User: A histidine sits beside a methionine, an isoleucine and a phenylalanine on one face of a DUF4440 domain-containing protein from Lactobacillales. That protein, possibly just one domain of it, is the target of a 69-residue helical minibinder.

Target: MMTIQETSQAIKEAILANDMTAVDYLVADNARFVHMGITFDKASEFEVFNTKKFIYKSIEVAKESVEDYGNTAIIYRKLKLTAVVNGNEVTNPFVVSEVFTRQSGDSWQMVASTYTRIAADFDDYQLL

Starting binder: SREEDDEIVRELLEEVRRKLKGGITRSEAAQFYRMAMFLYFKHPNLSEETREELEEIFDEFIKFFQKNQ

The two are predicted to dock like this:
């Protein structure tokens, strides 16, 4: 039985390994992903990774907060994402939220994530 | 440098323009949108011309996603 944090870690590790089958198991079919004001459905989000023109290279987490509401949980992270974009390494700072719902059998699935780029100085930005 | 940043971005813009002209799928648009946004925020030294071209492409993607929801 994986905790919320273990489920989120498994998703992150699978994305970094570009193992979208593993991600698929942990993400709800009706999940929504928000990037820079555009909402993506699960199929559109996954296709970004399948073409391999946008590759997550590293996720460096500076701070994390887990909010557990019982059947819903939210993880907030202050992080830097390094991606390879059309062969070029690019690093951007974000606050990322991930929303999870409890499934039958006490497992979790992600139902939403939102990447919000940090406009302020990264070191000065307070997650909480 | 500006020249390096402009070159990276212009390479992407050329690809995007070809795909838009030839008919772009929703999946391709999502891919290019993510790529363009990452480059836009990372490369603050872009020439004004290149920045304006990127911003025009962002407008096209927003319209595309609104139209093809």
């Amino acid at each position: 039985m994986m905790t919320i944090q273990e489920t989120s870690q498994a998703i992150k590790e699978a994305i970094l390994a570009n193992d979208m089958t593993a991600v698929d198991y942990l993400v709800a079919d009706n999940a929504r992903f928000v990037h820079m004001g555009i909402t993506f459905d699960k199929a559109s989000e996954f296709e970004v990774f399948n073409t391999k023109k946008f590759i997550y290279k590293s996720i460096e987490v500076a701070k994390e907060s887990v909010e557990d509401y019982g059947n819903t949980a939210i993880i907030y992270r202050k992080l830097k994402l390094t991606a390879v974009v059309n062969g070029n390494e690019v690093t951007n700072p974000f606050v990322v939220s991930e929303v999870f719902t409890r499934q039958s059998g006490d497992s979790w699935q992600m139902v939403a994530s939102t990447y919000t780029r940090i406009a302020a100085d990264f070191d000065d930005y307070q997650l909480l | 440098s500006r020249e390096e940043d402009d070159e990276i971005v212009r390479e992407l813009l050329e690809e995007v323009r070809r795909k838009l002209k030839g008919g772009i799928t929703r999946s391709e648009a999502a891919q290019f949108y993510r790529m363009a946004m990452f480059l836009y925020f990372k490369h603050p030294n872009l020439s004004e011309e290149t920045r304006e071209e990127l911003e025009e492409i962002f407008d096209e993607f927003i319209k595309f996603f609104q139209k093809n929801q």

How does the binder meet that face?

Model: Mostly through its second helix, with a few contacts from the first and third. All structures here are computed, and each binding change reflects how a prediction rates the variant's interface, with nothing measured. Every variant is built on the running best and compared with it.

User: Would E15T+Y33W be considered an affinity-maturing change?

Model: No, it is predicted to erode affinity. On the first helix, T15 gives up the salt bridge from E15 to target K53. On the second, W33 keeps the tyrosine's packing against target M36, I38 and F40, but its hydrogen bond moves from the backbone of M36 to that of H35. The lost charge pair is a plausible cause, though either edit could contribute.

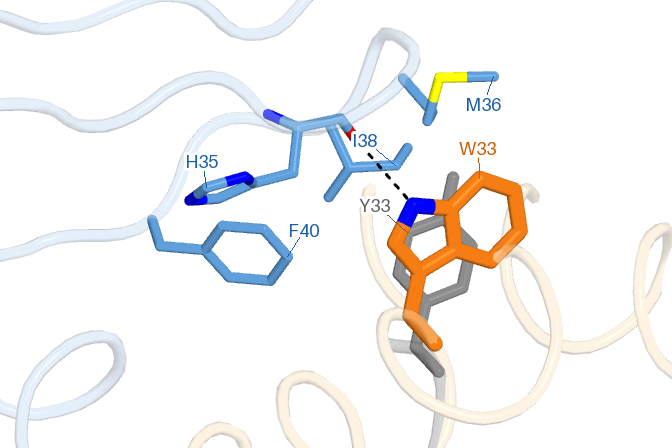
Y33W beside target H35, M36, I38 and F40, with the old side chain gray, the new one orange and target residues blue. Here and below, any dashes link polar atoms that lie close in one sampled model; the text follows the consensus of the predictions, so the two can differ.

User: How does E15Y look for binding?

Model: Poor; predicted binding deteriorates. The variant has no reliable placement on the target, so its contacts cannot be read. Tyrosine, like threonine, lacks the negative charge that pairs with target K53, which suggests that the acid matters.

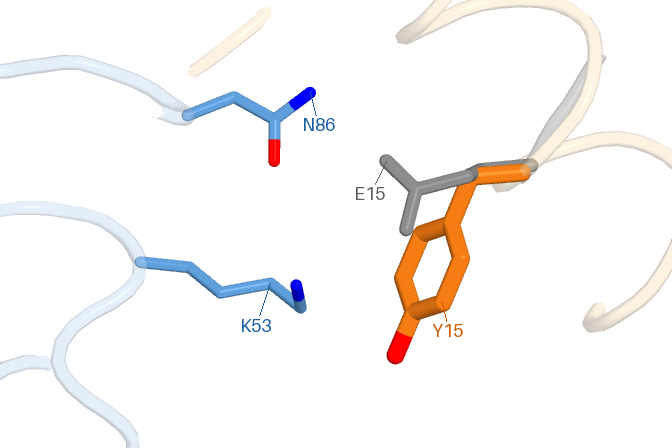
E15Y with target K53 and N86.

User: Should A30K+Q31L be considered a gain-of-binding variant?

Model: Yes, it gains predicted binding and becomes the running best. Both edits lie on the second helix. A30 touches only target F40, while the longer K30 also reaches I38 and hydrogen-bonds to the backbone of T39. L31 drops the glutamine's hydrogen bond to target T51 but adds V48 to its packing on T51 and K53. Covering more nonpolar surface probably helps, though the credit cannot be divided.

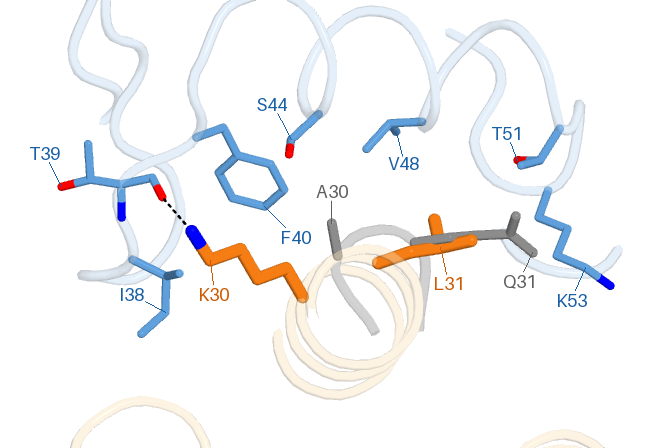
A30K+Q31L with target I38, T39, F40, V48, T51 and K53.

User: Is it correct to say that R34G outperforms the running best?

Model: No, it is predicted to underperform by a wide margin. From the middle of the second helix, R34 forms a salt bridge with target E45, hydrogen-bonds to H35 and Y56, and lies against H35, F40, V48 and F54. Glycine has no side chain to do this and may also loosen the helix. No dependable bound arrangement emerges.

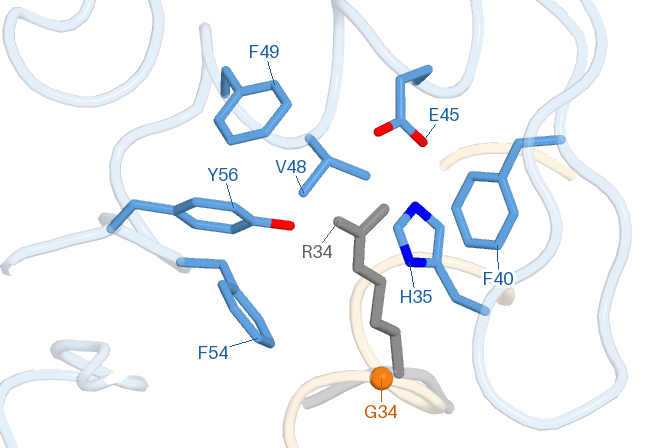
R34G with target H35, F40, E45, V48, F54 and Y56.

User: Would I8F mature affinity?

Model: No, modelled affinity erodes. On the first helix, I8 rests against target N88, and F8 touches N86 as well. The added contact does not explain the decline, though a large ring may be a poor match for two polar asparagines.

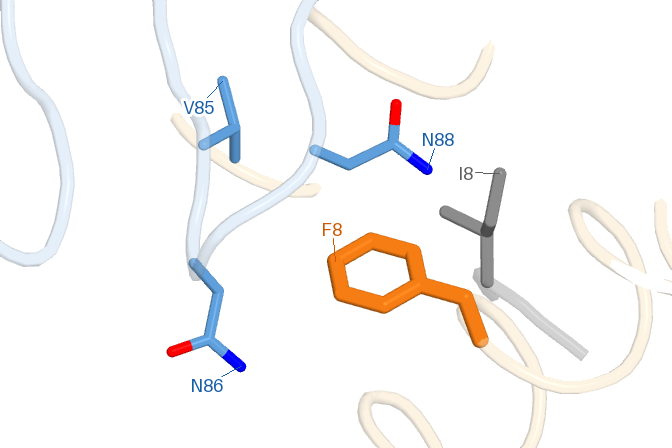
I8F with target V85, N86 and N88.

User: How does F38S+F41Y look?

Model: Poor, with weaker binding expected. Binder F38, on the second helix, fills a largely hydrophobic pocket of target M36, F54, L81, A83, V85, V90, N92 and F94. Serine keeps the backbone hydrogen bond to N92 but packs only against V85. Y41 stays on target R117 and loses M36. The emptied pocket is the likelier cause, although the edits come together.

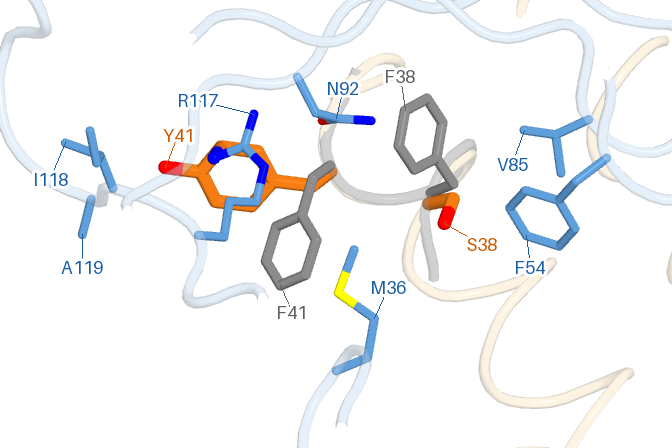
F38S+F41Y with target M36, F54, V85, N92 and R117.

User: Is R34L a gain-of-binding variant?

Model: No, it loses predicted binding. Leucine preserves the packing against target H35, F40, V48 and F54, but not the salt bridge or hydrogen bonds. In this background, the arginine's charged tip appears to add something that nonpolar bulk does not.

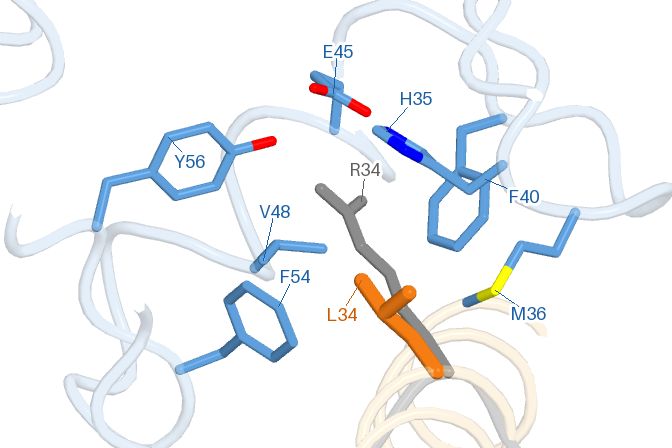
R34L with target H35, F40, E45, V48, F54 and Y56.

User: Does F41N+K42G outperform the running best?

Model: Yes, it is predicted to do so, and both edits carry forward. Near the end of the second helix, N41 loses the ring's contact with target M36 but stays against R117 and hydrogen-bonds to it through the binder's backbone. G42 trades the lysine's packing on target V90, T91 and N92 for a backbone hydrogen bond to N92. Elsewhere, binder S27 gains a hydrogen bond to target E47. Smaller side chains may let the main chain approach its partners, but neither edit is tested alone.

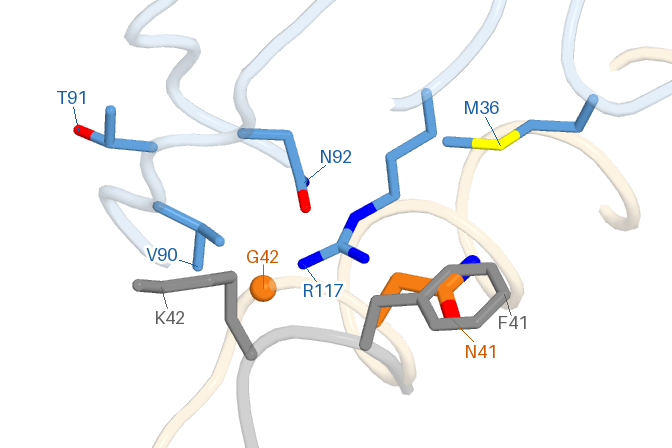
F41N+K42G with target M36, V90, T91, N92 and R117.

User: Would R34E+F38L count as affinity-maturing?

Model: No, predicted affinity erodes sharply. E34 retains only packing on target H35 and F54, and puts a negative charge where arginine pairs with target E45. L38 loses target L81, A83, V90 and F94. Charge repulsion and an underfilled pocket probably compound each other.

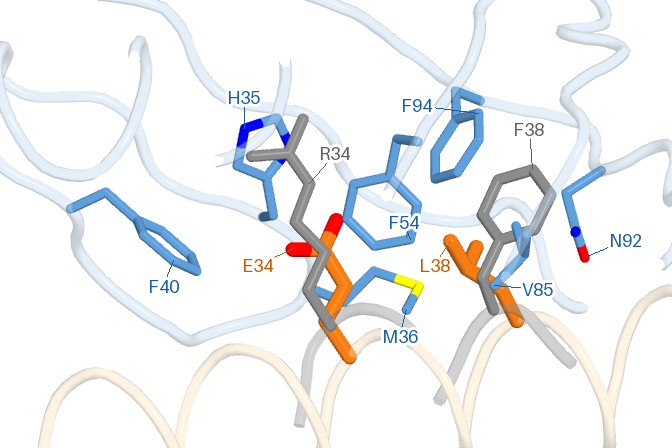
R34E+F38L with target H35, M36, F40, F54, V85, N92 and F94.

User: What is the outlook for R34L+F38M?

Model: Poor; computed binding deteriorates. L34 again lacks the arginine's polar bonds, and here it misses target V48 too. M38 keeps the backbone bond to target N92 but packs only against F54 and F94. A flexible chain seems a weak substitute for the broad ring, though the two losses cannot be separated.

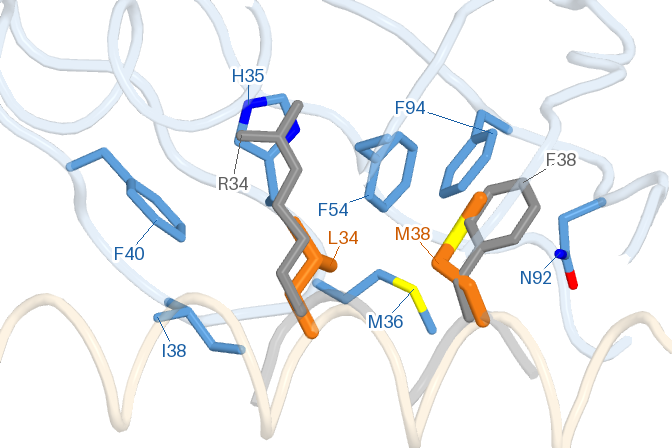
R34L+F38M with target H35, F40, F54, N92 and F94.

User: Should F38I+L39I be considered a gain of binding?

Model: No, a loss is predicted. I38 in the binder holds on to target M36, F54, F94 and the N92 backbone bond, but no longer reaches L81, A83, V85 or V90. I39 touches target V85 and N88 just as leucine does. This points toward the pocket again, although isoleucines also favor helices less than leucine.

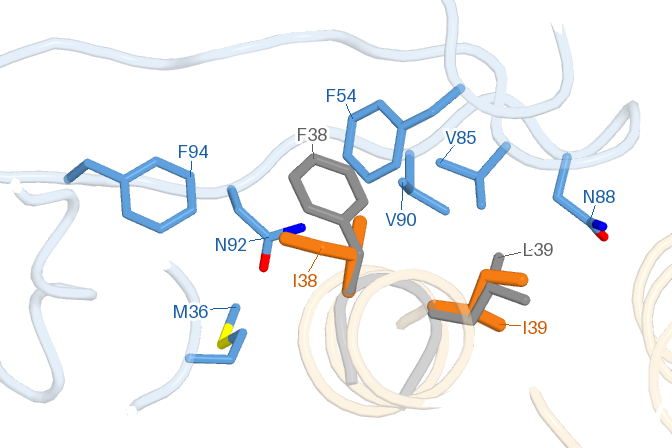
F38I+L39I with target M36, F54, V85, N88, V90, N92 and F94.

User: Is it fair to say that D5R+K30F outperforms the running best?

Model: No, it underperforms in the prediction. On the first helix, D5 only grazes target N88, and R5 has no lasting contact. F30 keeps target I38 and F40 and adds S44, but cannot make the lysine's hydrogen bond to the T39 backbone. That bond may be worth more than extra packing, though D5R could share the blame.

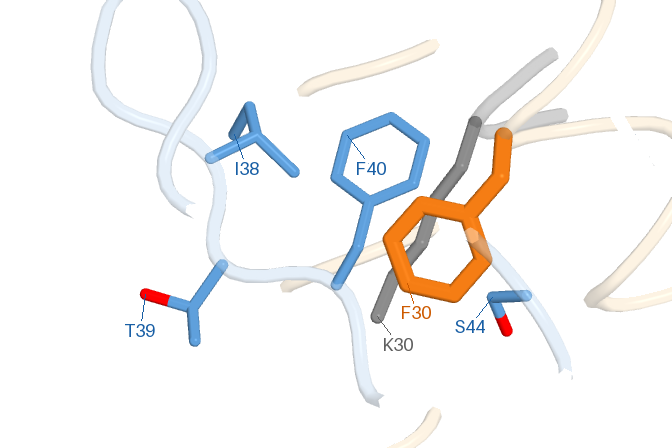
K30F with target I38, T39, F40 and S44.

User: Does L31F mature affinity?

Model: No, expected affinity erodes. The ring keeps target V48 and T51 and picks up K53. Elsewhere, binder S27, M35 and L39 lose their contacts with target E47, N86 and N88, respectively. The extra bulk may nudge the helix away from its best fit.

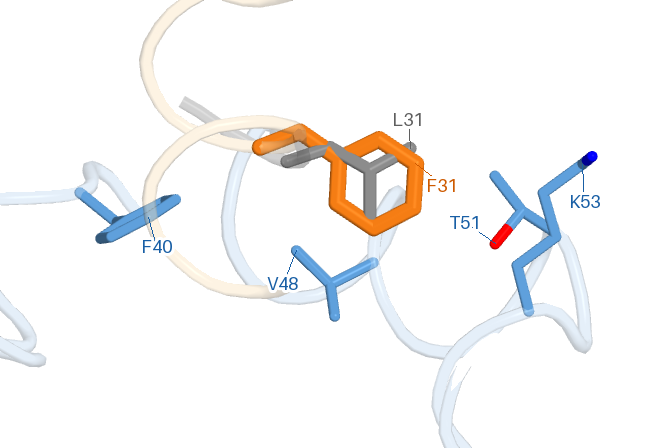
L31F with target F40, V48, T51 and K53.

User: How does H43Y look for binding?

Model: Promising: predicted binding improves, making this the running best. In the loop after the second helix, H43 merely brushes target N88 and V90, whereas Y43 settles against V90. Binder L39 shifts from N88 to V90, and binder E15 and Y33 gain hydrogen bonds to target N86 and the M36 backbone. Although binder F38 loses target M36 and V85, the larger ring plausibly helps by covering the nonpolar valine at position 90.

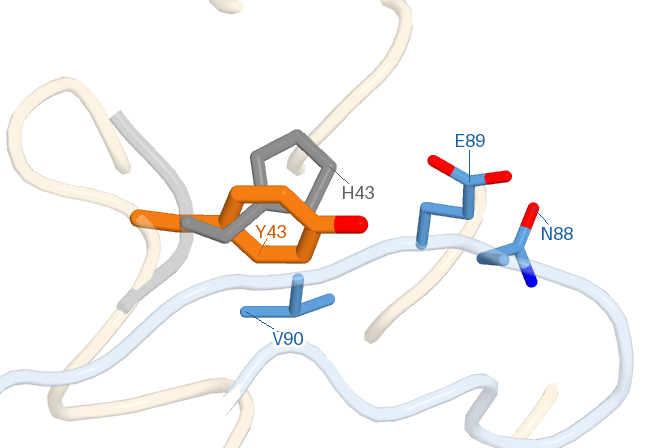
H43Y with target N88, E89 and V90.

User: Is F32Y+R34L a gain-of-binding variant?

Model: No, predicted binding is about neutral, and neither edit is kept. On the second helix, F32 has no persistent target contact and Y32 only skims K53. L34 packs on target H35, F40 and F54 without the arginine's polar bonds. Binder F38 regains target M36, and Y43 hydrogen-bonds to the backbone of target E89. These gains might compensate, so the cost of losing the arginine seems to depend on its surroundings.

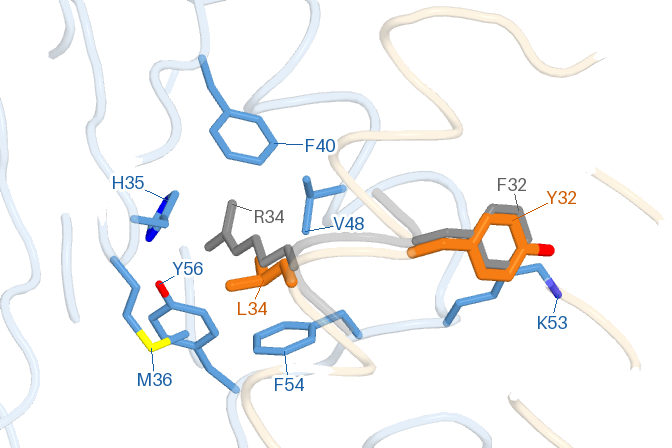
F32Y+R34L with target H35, F40, K53, F54 and Y56.

User: Does S27N outperform the running best?

Model: No, predicted performance is on par, so serine stays. At the start of the second helix, S27 now has only glancing contact with target S44 and E47. N27 packs on S44 and hydrogen-bonds to E47, but binder Y33 loses its bond to the target M36 backbone. The changes may cancel.

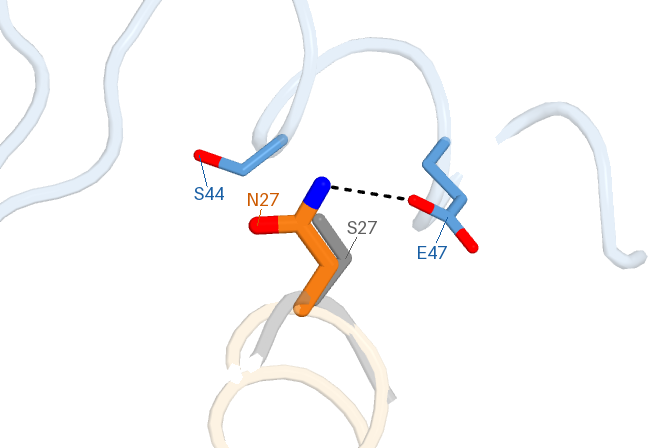
S27N with target S44 and E47.

User: Would I57V be affinity-maturing?

Model: No, modelled affinity stays flat, and the edit is dropped. Neither side chain at this third-helix position makes steady contact with the target, so removing a methyl group probably leaves the interface undisturbed.

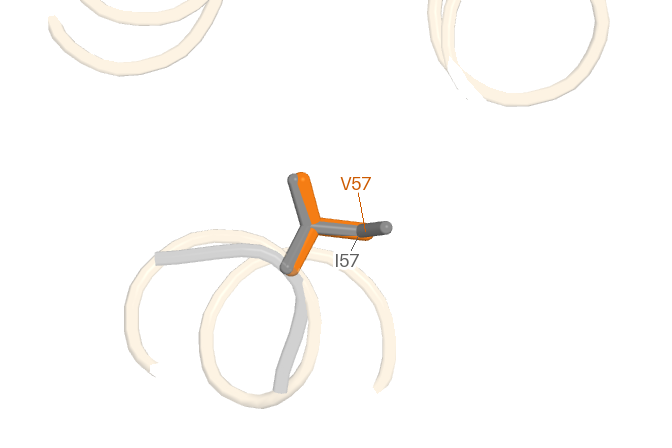
I57V, with no target residue near enough to draw.

User: How does I8L+L12M look?

Model: Poor; binding is predicted to deteriorate. On the first helix, L8 keeps target N88, and M12 rests on N86, which L12 hardly reaches. Binder F38 and L39 regain some packing, but the hydrogen bonds from binder E15 to target N86 and from Y33 to the M36 backbone disappear. Those losses may outweigh the packing, with neither edit singled out.

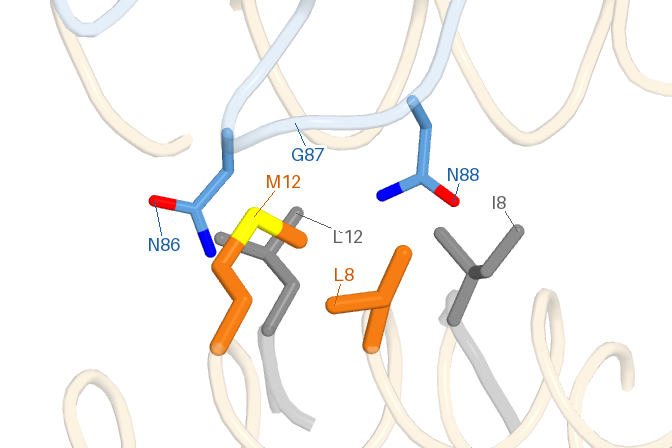
I8L+L12M with target N86, G87 and N88.

User: Which design comes out best overall?

Model: The one carrying A30K+Q31L+F41N+K42G+H43Y. Its interface is confidently modelled, and its predicted binding is far better than that of the start.

Final binder: SREEDDEIVRELLEEVRRKLKGGITRSEAKLFYRMAMFLYNGYPNLSEETREELEEIFDEFIKFFQKNQ

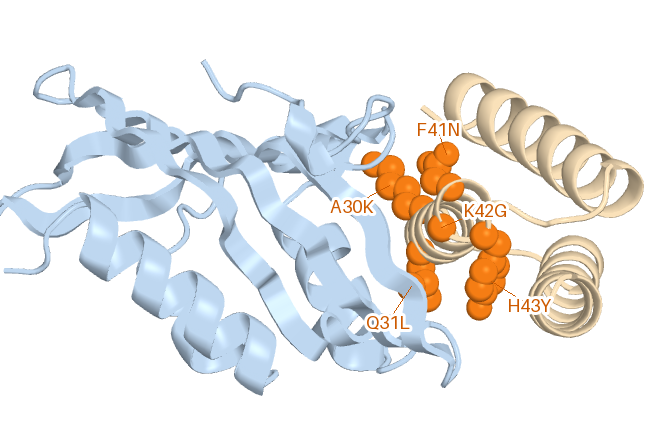
The whole final complex, with the target pale blue, the binder pale orange and side chains that differ from the start as orange spheres.

User: What does this target want from a binder?

Model: The predictions favor a helix anchored by binder R34 and F38. Arginine supplies both a positive tip for target E45, H35 and Y56 and a long stem for the nearby hydrophobic residues. Leucine there breaks even in only one combination, while the glycine and glutamate variants fare far worse. Phenylalanine suits the pocket around target F54, L81, A83, V90 and F94. Every variant with a smaller or nonaromatic replacement falls short, though each carries a second edit.

Around these anchors, the predictions favor an acid at binder position 15 for target K53, lysine at 30 for the T39 backbone, and leucine at 31 for V48 and T51. They also favor small residues at 41 and 42, whose backbone can bond to target R117 and N92, and tyrosine at 43 over V90. They disfavor removing the charge at 15, underfilling the pocket at 38, and adding aromatic bulk at 8 or 31, where extra contacts come with weaker predicted binding.